# Mutating a nanobody against a DUF2442 protein

The target is a DUF2442 domain-containing protein from Verrucomicrobiae. The site consists mainly of strands and loops, with nonpolar side chains alongside an acidic stretch.

Target sequence: MSTLIDKPKSASYSEGYVSIVMESGTDHRFPADQNPRLARGTDRQRKNIVISPFGVHWPDLDEDLSIAGIVRGDFGQFQKPNP

Starting nanobody: QVQLQESGGGLVQAGGSLRLSCAASGSRNKIREAGWYRQAPGKEREFVAGIGKRGNPNYADSVKGRFTISRDNDTVYLQMNSLKPEDTAVYYCAAFKVVSGVDIELEEYWGQGTQVTVSS

Here is the predicted structure of the unmutated complex.
């Protein structure tokens, strides 16, 4: 029996929003400007999205969001202080 | 070419602990995600734990609270506490690298596996 967590099926950026469709059919949507790295990018860079078993990635912006975080409402808006 | 080397497997009594390590070579700090999967004899490979580049962990329900995944650059660790006989399996490290271009795709890399055996 294969027991994988619910993983992304597709991801897109349009009109200021990131949309993620899970294999289960559940959707997640958030404004890109809540995420500092996405906010500083161009539309082309925000549209360049790669999905993986555990997350969603913007290689041109060096940004990665985990599915676990997205489900809990963490879209990268909680920056940690750099020591 | 990314190559993954697992270590830390072995035989342990139920209730015991093991720490698995997965060292990636040739990755040049470009691994976006890495994780652990396991496969017991006669069963399908199943997800155990995954971790992203920012250190965000994901766990299968069956190991939540007992296992902890962590990452130091391109080395990934799995601390396994309160081990049960049901955790007996070959544990595989996996790493996922983004390939850019017209068709952006995810490359998968797998280690050869390390045996974990939990005796009752």
């Amino acid at each position: 029996m294969s027991t994988l967590i619910d993983k992304p099926k597709s991801a897109s950026y349009s009109e200021g929003y990131v949309s993620i469709v899970m294999e289960s059919g559940t959707d997640h949507r958030f404004p890109a400007d809540q995420n500092p790295r996405l906010a500083r990018g161009t539309d082309r860079q925000r549209k360049n999205i790669v999905i993986s078993p555990f997350g969603v990635h913007w290689p041109d912006l060096d940004e990665d969001l985990s599915i676990a975080g997205i489900v809990r409402g963490d879209f990268g808006q909680f920056q940690k202080p750099n020591p | 070419q990314v190559q993954l080397q697992e270590s830390g497997g072995g035989l342990v009594q139920a209730g015991g602990s093991l720490r698995l390590s997965c060292a990636a070579s040739g990755s040049r700090n470009k691994i976006r995600e890495a994780g652990w999967y396991r496969q017991a004899p006669g069963k399908e490979r199943e997800f155990v734990a995954g971790i992203g580049k920012r250190g965000n962990p994901n766990y299968a329900d069956s190991v939540k609270g007992r296992f902890t995944i962590s990452r130091d650059n391109d080395t990934v660790y799995l601390q396994m506490n309160s081990l049960k006989p049901e955790d007996t399996a070959v544990y595989y490290c996996a790493a996922f690298k983004v390939v850019s271009g017209v068709d952006i795709e995810l490359e998968e890399y797998w280690g050869q596996g390390t045996q974990v055996t939990v005796s009752s």

At the start, the binder's Glu33 hydrogen-bonds to target Ser52 and His57 and to the backbone of Phe54 and Gly55. Binder Tyr37, Phe47 and Phe96 gather around target Phe54, while binder Arg32 and Arg54 form salt bridges with the acidic stretch, Asp62 to Asp64.

All structures and outcomes here are computed predictions, and none comes from a binding experiment.

## R32L/N58R/V98I

Q: What happens when CDR1 loses an arginine, CDR2 gains one and a CDR3 valine grows to isoleucine?

A: The model finds R32L/N58R/V98I more likely to bind, and it becomes the parent sequence. Binder residue 32 trades its salt bridges for contact with target His57, while binder Lys53 pairs with target Asp64. Binder residue 58 leaves target Ala68 to reach Ile5 and hydrogen-bond to the Asp6 backbone. The new isoleucine keeps target Val50 but loses Pro59. No single mutation can be credited.

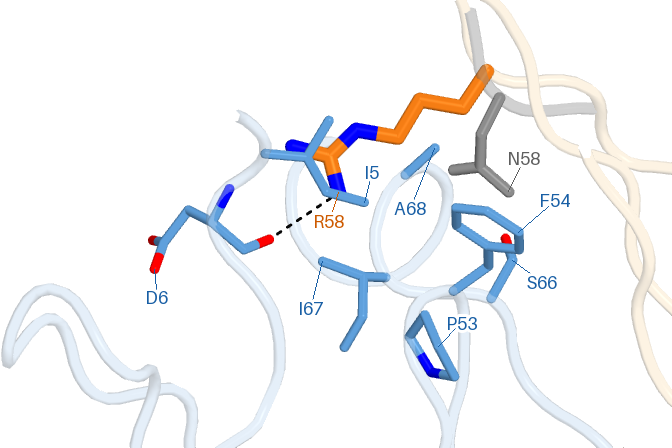
N58R near target Ile5, Asp6 and Ala68, with the old side chain gray, the new one orange and target residues blue. In every panel, a dashed line is a polar contact in that particular model; a bond that most other predictions lack is treated as absent in the text.

## E33P/I51W/R54D

Q: How does proline in CDR1 fare alongside tryptophan and aspartate in CDR2?

A: E33P/I51W/R54D is far less likely to bind, by the model, and cannot be placed reliably. Proline lacks the carboxylate behind binder Glu33's hydrogen bonds. The aspartate replaces an arginine that pairs with target Asp64, so repulsion may add to the cost.

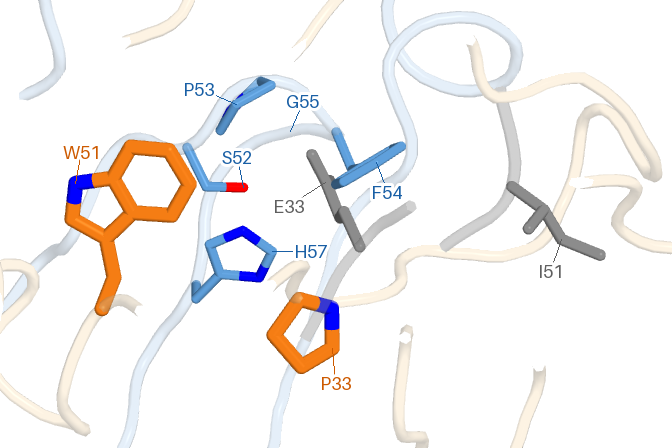
E33P/I51W beside target Ser52, Phe54 and His57.

## E33D/N56S

Q: What if binder residues 33 and 56 shorten but keep their polar character?

A: Predicted binding is less likely for E33D/N56S, and its pose is uncertain. Aspartate keeps the charge but may reach the glutamate's partners less easily. Serine replaces a CDR2 asparagine that rests against target Ser66.

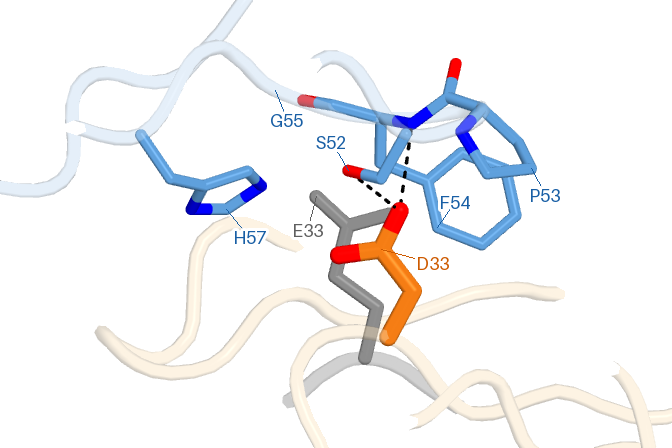
E33D with target Ser52, Gly55 and His57.

## G35S/R58S/F96M

Q: What comes of serines in CDR1 and CDR2, with methionine in CDR3?

A: The model rates G35S/R58S/F96M much less likely to bind and gives no dependable pose. The mutant removes the arginine contacting target Ile5 and Asp6, and the ring against target Pro53. Binder Gly35 lies just beside target Phe54, where even serine might crowd the fit.

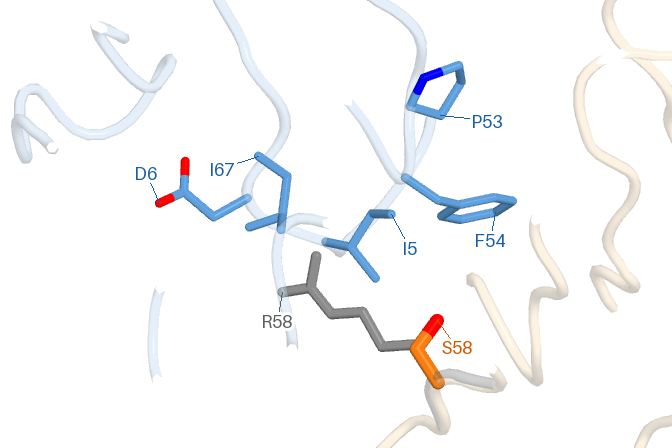
R58S overlaid on the parent's pose, near target Ile5 and Asp6.

## N56S/E105R

Q: How does serine at binder position 56 do when paired with a CDR3 charge reversal?

A: N56S/E105R is more likely to bind, by the model, and is carried forward. Serine only grazes target Ser66, where asparagine sat closer, and binder residue 105 has no lasting contact before or after. The contacts do not explain the gain, but it points to E33D as the liability in E33D/N56S.

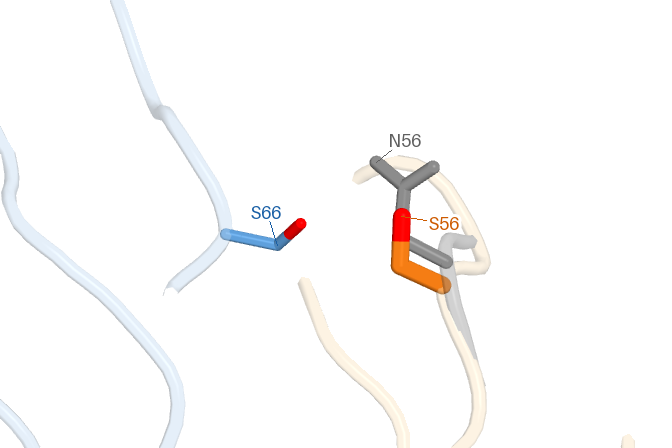
N56S next to target Ser66.

## L32Y/E33D/F96Y

Q: What do tyrosines in CDR1 and CDR3 do alongside the shorter acid?

A: L32Y/E33D/F96Y comes out less likely to bind in the model. The tyrosines keep their predecessors' contacts with target His57 and Pro53, and aspartate retains the hydrogen bonds. The cost may lie at the acidic stretch: binder Lys53 loses target Asp64, and binder Arg54 swaps target Glu63 for Asp62.

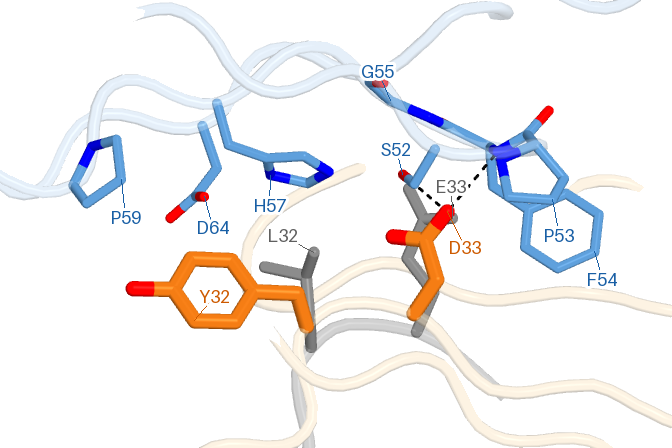
E33D/L32Y among target Ser52, Phe54, His57 and Asp64.

## E33R/A34Y/R54N

Q: Suppose CDR1 takes a charge reversal and a tyrosine, while CDR2 gives up an arginine?

A: Binding becomes far less likely for E33R/A34Y/R54N, by the model, with no trustworthy pose. Arginine cannot accept hydrogen bonds as glutamate does, and asparagine cannot form salt bridges with target Glu63 and Asp64. Tyrosine also adds bulk near target Phe54. Any of these could contribute.

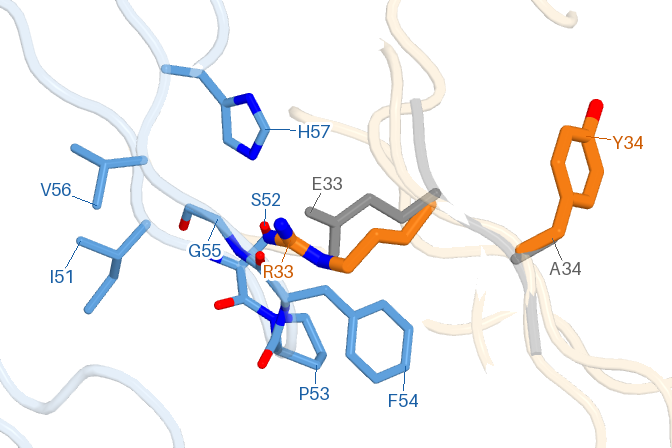
E33R/A34Y superimposed on the parent's pose, by target Ser52, Phe54 and His57.

## E33V/I104H

Q: What about valine for the CDR1 acid and histidine for a CDR3 isoleucine?

A: The model makes E33V/I104H far less likely to bind and leaves its placement unresolved. Valine's side chain cannot hydrogen-bond to target Ser52 or His57, a plausible cause. Histidine replaces a nonpolar contact with target Pro59.

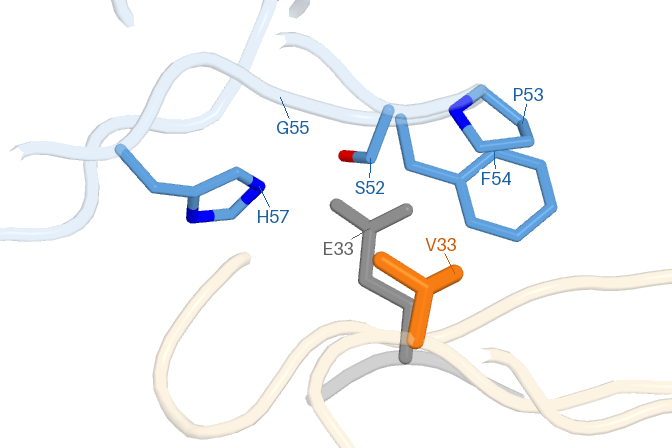
E33V set onto the parent's pose, near target Ser52 and His57.

## F96Y/D103A/I104T

Q: What follows when CDR3 gains hydroxyl groups and sheds an acid?

A: F96Y/D103A/I104T is predicted to be more likely to bind and becomes the parent sequence. Tyrosine keeps the ring against target Pro53, and alanine, like the aspartate before it, has no stable partner. Threonine only skims target Asn48, Val50 and Pro59, whereas isoleucine leaned on Pro59. These contacts offer no clear reason for the gain.

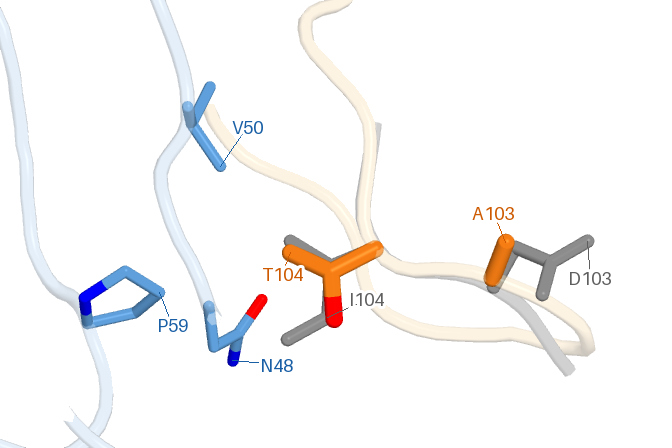
I104T/D103A with target Asn48, Val50 and Pro59.

## E33D/S56A/R58V

Q: How does the shorter CDR1 acid combine with small nonpolar residues in CDR2?

A: By the model, E33D/S56A/R58V is less likely to bind. Aspartate loses the hydrogen bonds to target His57 and the Gly55 backbone, perhaps through its shorter reach. Valine keeps target Ile5 but drops the bond to Asp6, and alanine makes only glancing contacts around target Ser66.

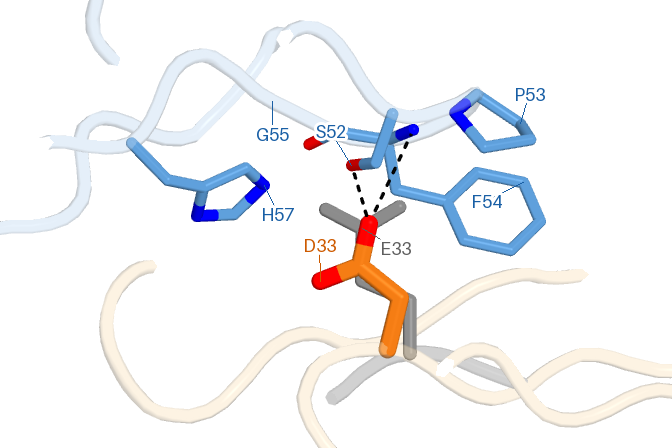
E33D beside target Ser52, Phe54, Gly55 and His57.

## E33L/R58Y/T104V

Q: What if leucine, tyrosine and valine enter CDR1, CDR2 and CDR3, respectively?

A: E33L/R58Y/T104V is much less likely to bind, according to the model, which cannot settle on a pose. Leucine approaches glutamate in size, suggesting that bulk cannot substitute for its polar bonds. The mutant also replaces the arginine bonded to target Asp6 and a lightly engaged threonine, so the blame may be shared.

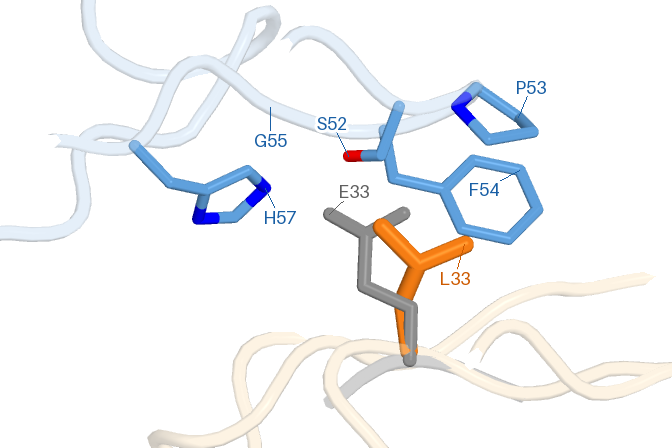
E33L overlaid on the parent's pose, with target Ser52, Phe54 and His57.

## L32Y/E33D/R58I

Q: How do tyrosine and aspartate in CDR1 behave with isoleucine in CDR2?

A: The model judges L32Y/E33D/R58I far less likely to bind. Tyrosine stays against target His57, but aspartate loses the bonds to target His57 and Gly55. Isoleucine touches target Ile5, Phe54 and Ile67 while giving up the Asp6 bond. The added nonpolar contact apparently does not compensate.

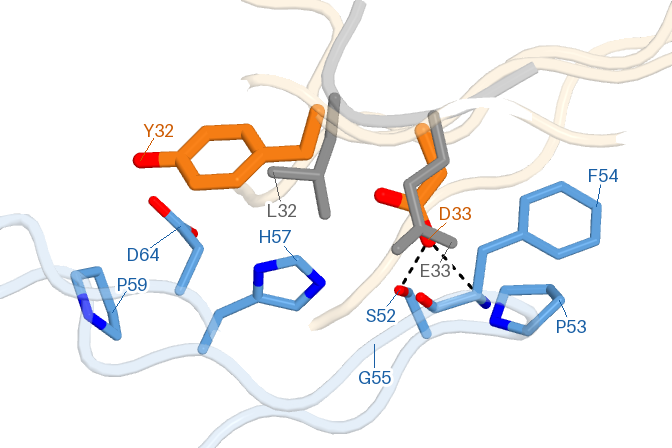
E33D/L32Y near target Ser52, Gly55 and His57.

## E33R/R54N/Y96M

Q: What results from arginine in CDR1, asparagine in CDR2 and methionine in CDR3?

A: For E33R/R54N/Y96M, modelled binding is far less likely, and no reliable pose emerges. The mutant removes binder Glu33's carboxylate, the arginine paired with target Glu63 and the ring against target Pro53. Their separate costs cannot be told apart.

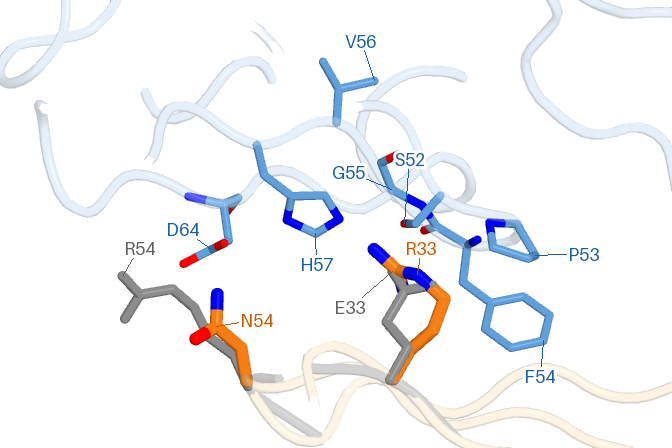
E33R/R54N placed on the parent's pose, by target Ser52, His57 and Asp64.

## G52L/R58V

Q: Within CDR2, what happens if glycine grows to leucine and arginine shrinks to valine?

A: G52L/R58V is more likely to bind, by the model, and is the new parent sequence. Where glycine had no steady partner, leucine nestles against target Phe54, His57, Asp64 and Ser66, probably filling unused space. Valine gives up arginine's contacts with target Ile5 and Asp6, which therefore seem dispensable. Binder Tyr37 regains target Phe54, and binder Lys53 trades its salt bridge with target Asp64 for a backbone hydrogen bond.

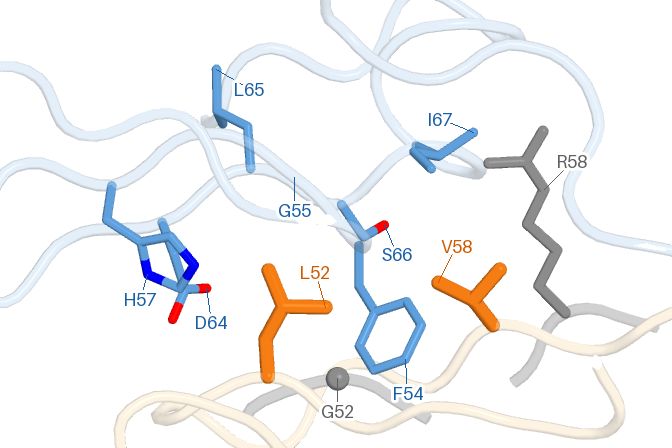
R58V/G52L among target Phe54, His57, Asp64 and Ser66.

## I51L/L52M/S56A

Q: What is the effect of a set of conservative swaps in CDR2?

A: I51L/L52M/S56A is far less likely to bind in the model. Methionine keeps leucine's partners and adds target Gly55 and Leu65, while binder residues 51 and 56 remain marginal. However, binder Tyr37 loses target Phe54, and binder Lys53 loses its backbone bond to target Asp64. The longer side chain may be unsettling its neighbours.

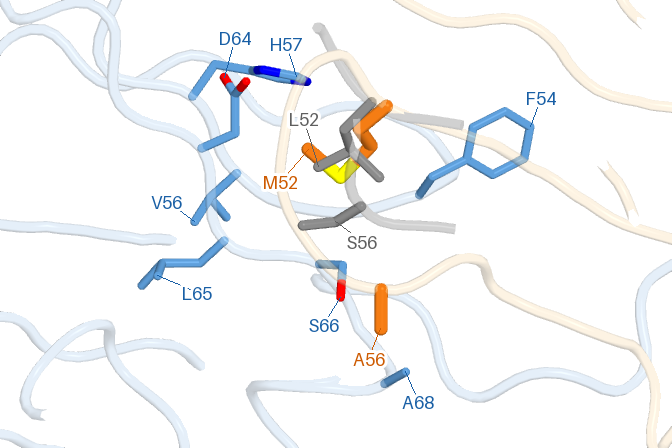
L52M/S56A with target Phe54, His57, Leu65 and Ser66.

## L32K/G50V/L52I

Q: How does lysine in CDR1 fare with beta-branched residues in CDR2?

A: The prediction for L32K/G50V/L52I is that binding is much less likely. Lysine adds a salt bridge to target Asp62 and valine meets Phe54, but isoleucine lacks leucine's contacts with target His57 and Asp64. Binder Glu33 also loses its bond to target His57, and binder Tyr37 parts from target Phe54. Branching near the backbone may distort the fit.

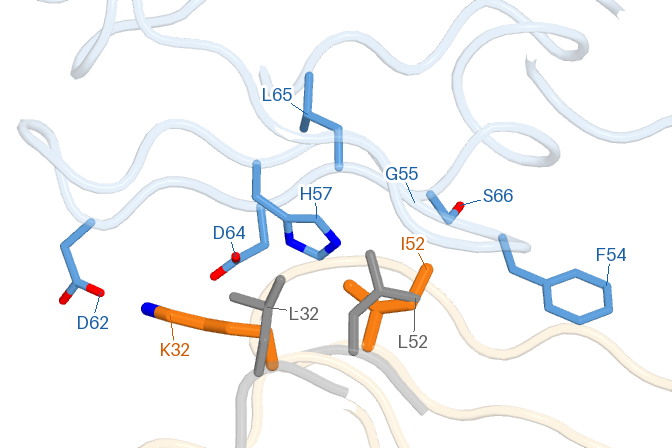
L52I/L32K beside target Phe54, His57, Asp62 and Asp64.

## L32Y/A34L

Q: What if both CDR1 neighbours of binder Glu33 become larger?

A: L32Y/A34L is less likely to bind, by the model. Tyrosine contacts target His57 as leucine did, and binder residue 34 still only brushes target Phe54. Binder Ile98 even gains target Val50 and His57, so the contacts leave the decline unexplained.

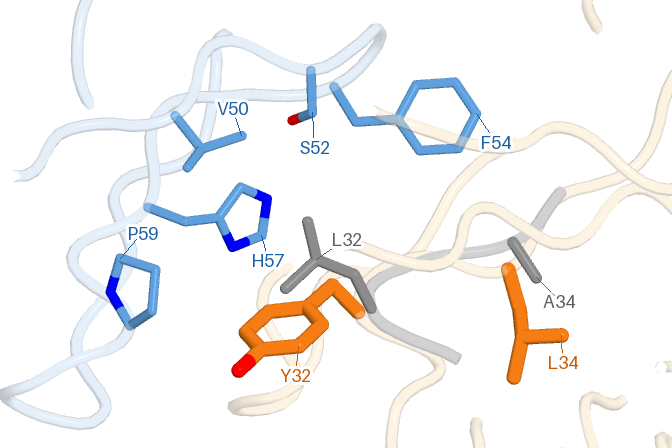
L32Y/A34L near target Val50, Phe54 and His57.

## A34L/P57T/I98L

Q: How does leucine at binder position 34 do with threonine in CDR2 and leucine in CDR3?

A: The model finds A34L/P57T/I98L more likely to bind, and the mutations are kept. Binder residue 98 stays against target Pro59, while binder residues 34 and 57 remain at the fringe, near target Phe54 and Ala68. Binder Glu33 regains its bond to the target Gly55 backbone and settles against His57, so the benefit may be indirect.

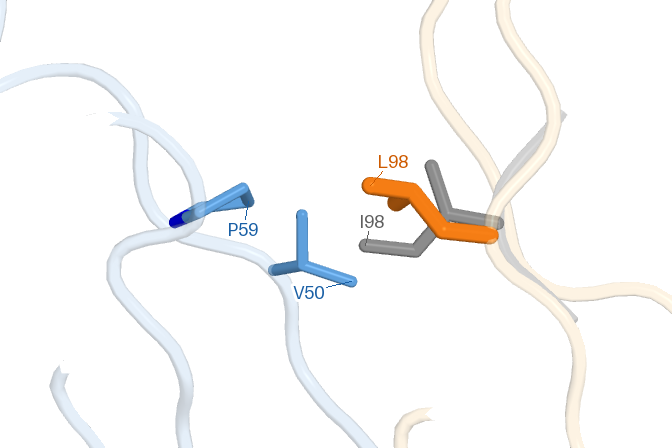
I98L with target Val50 and Pro59.

## What the target wants from a binder

The A34L/P57T/I98L mutant is the best overall, and by the model it is far more likely to bind than the starting nanobody.

Final sequence: QVQLQESGGGLVQAGGSLRLSCAASGSRNKILELGWYRQAPGKEREFVAGILKRGSTVYADSVKGRFTISRDNDTVYLQMNSLKPEDTAVYYCAAYKLVSGVATRLEEYWGQGTQVTVSS

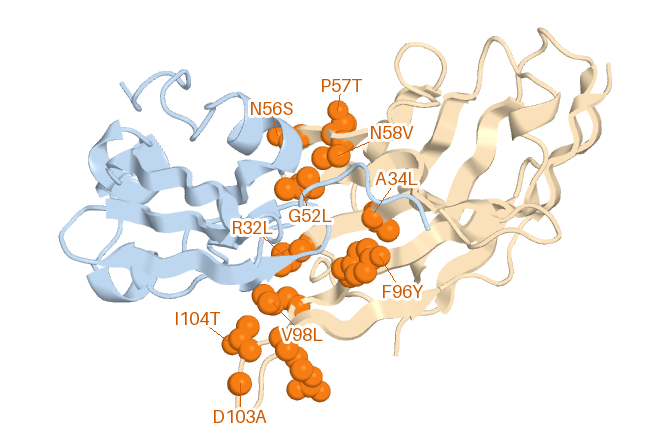
The whole final complex, with the target pale blue, the binder pale orange and side chains that differ from the start as orange spheres.

The predictions favor glutamate at binder position 33, hydrogen-bonded to target Ser52, His57 and the backbone between them. Every mutant replacing it fares worse, even with aspartate, although each carries other mutations too.

Around that polar centre, they favor nonpolar side chains of a particular shape. Binder Leu52 sits against target Phe54 and His57, and binder Leu32 also meets that histidine. The binder's aromatic Tyr37, Phe47 and Tyr96 surround target Phe54, while its Leu98 and Leu106 cover target Pro59 and Val50. Positive side chains appear to suit the acidic stretch, where binder Lys53 and Arg54 pair with target Asp62 and Glu63. Binder position 58 is more permissive, with both arginine and valine appearing in improved mutants.

With the same caution about combined mutations, the predictions disfavor replacing binder Arg54, or placing tyrosine or lysine at 32, methionine or isoleucine at 52, or methionine at 96. They favor preserving the fit around binder Glu33 and target Phe54 over adding contacts at its expense.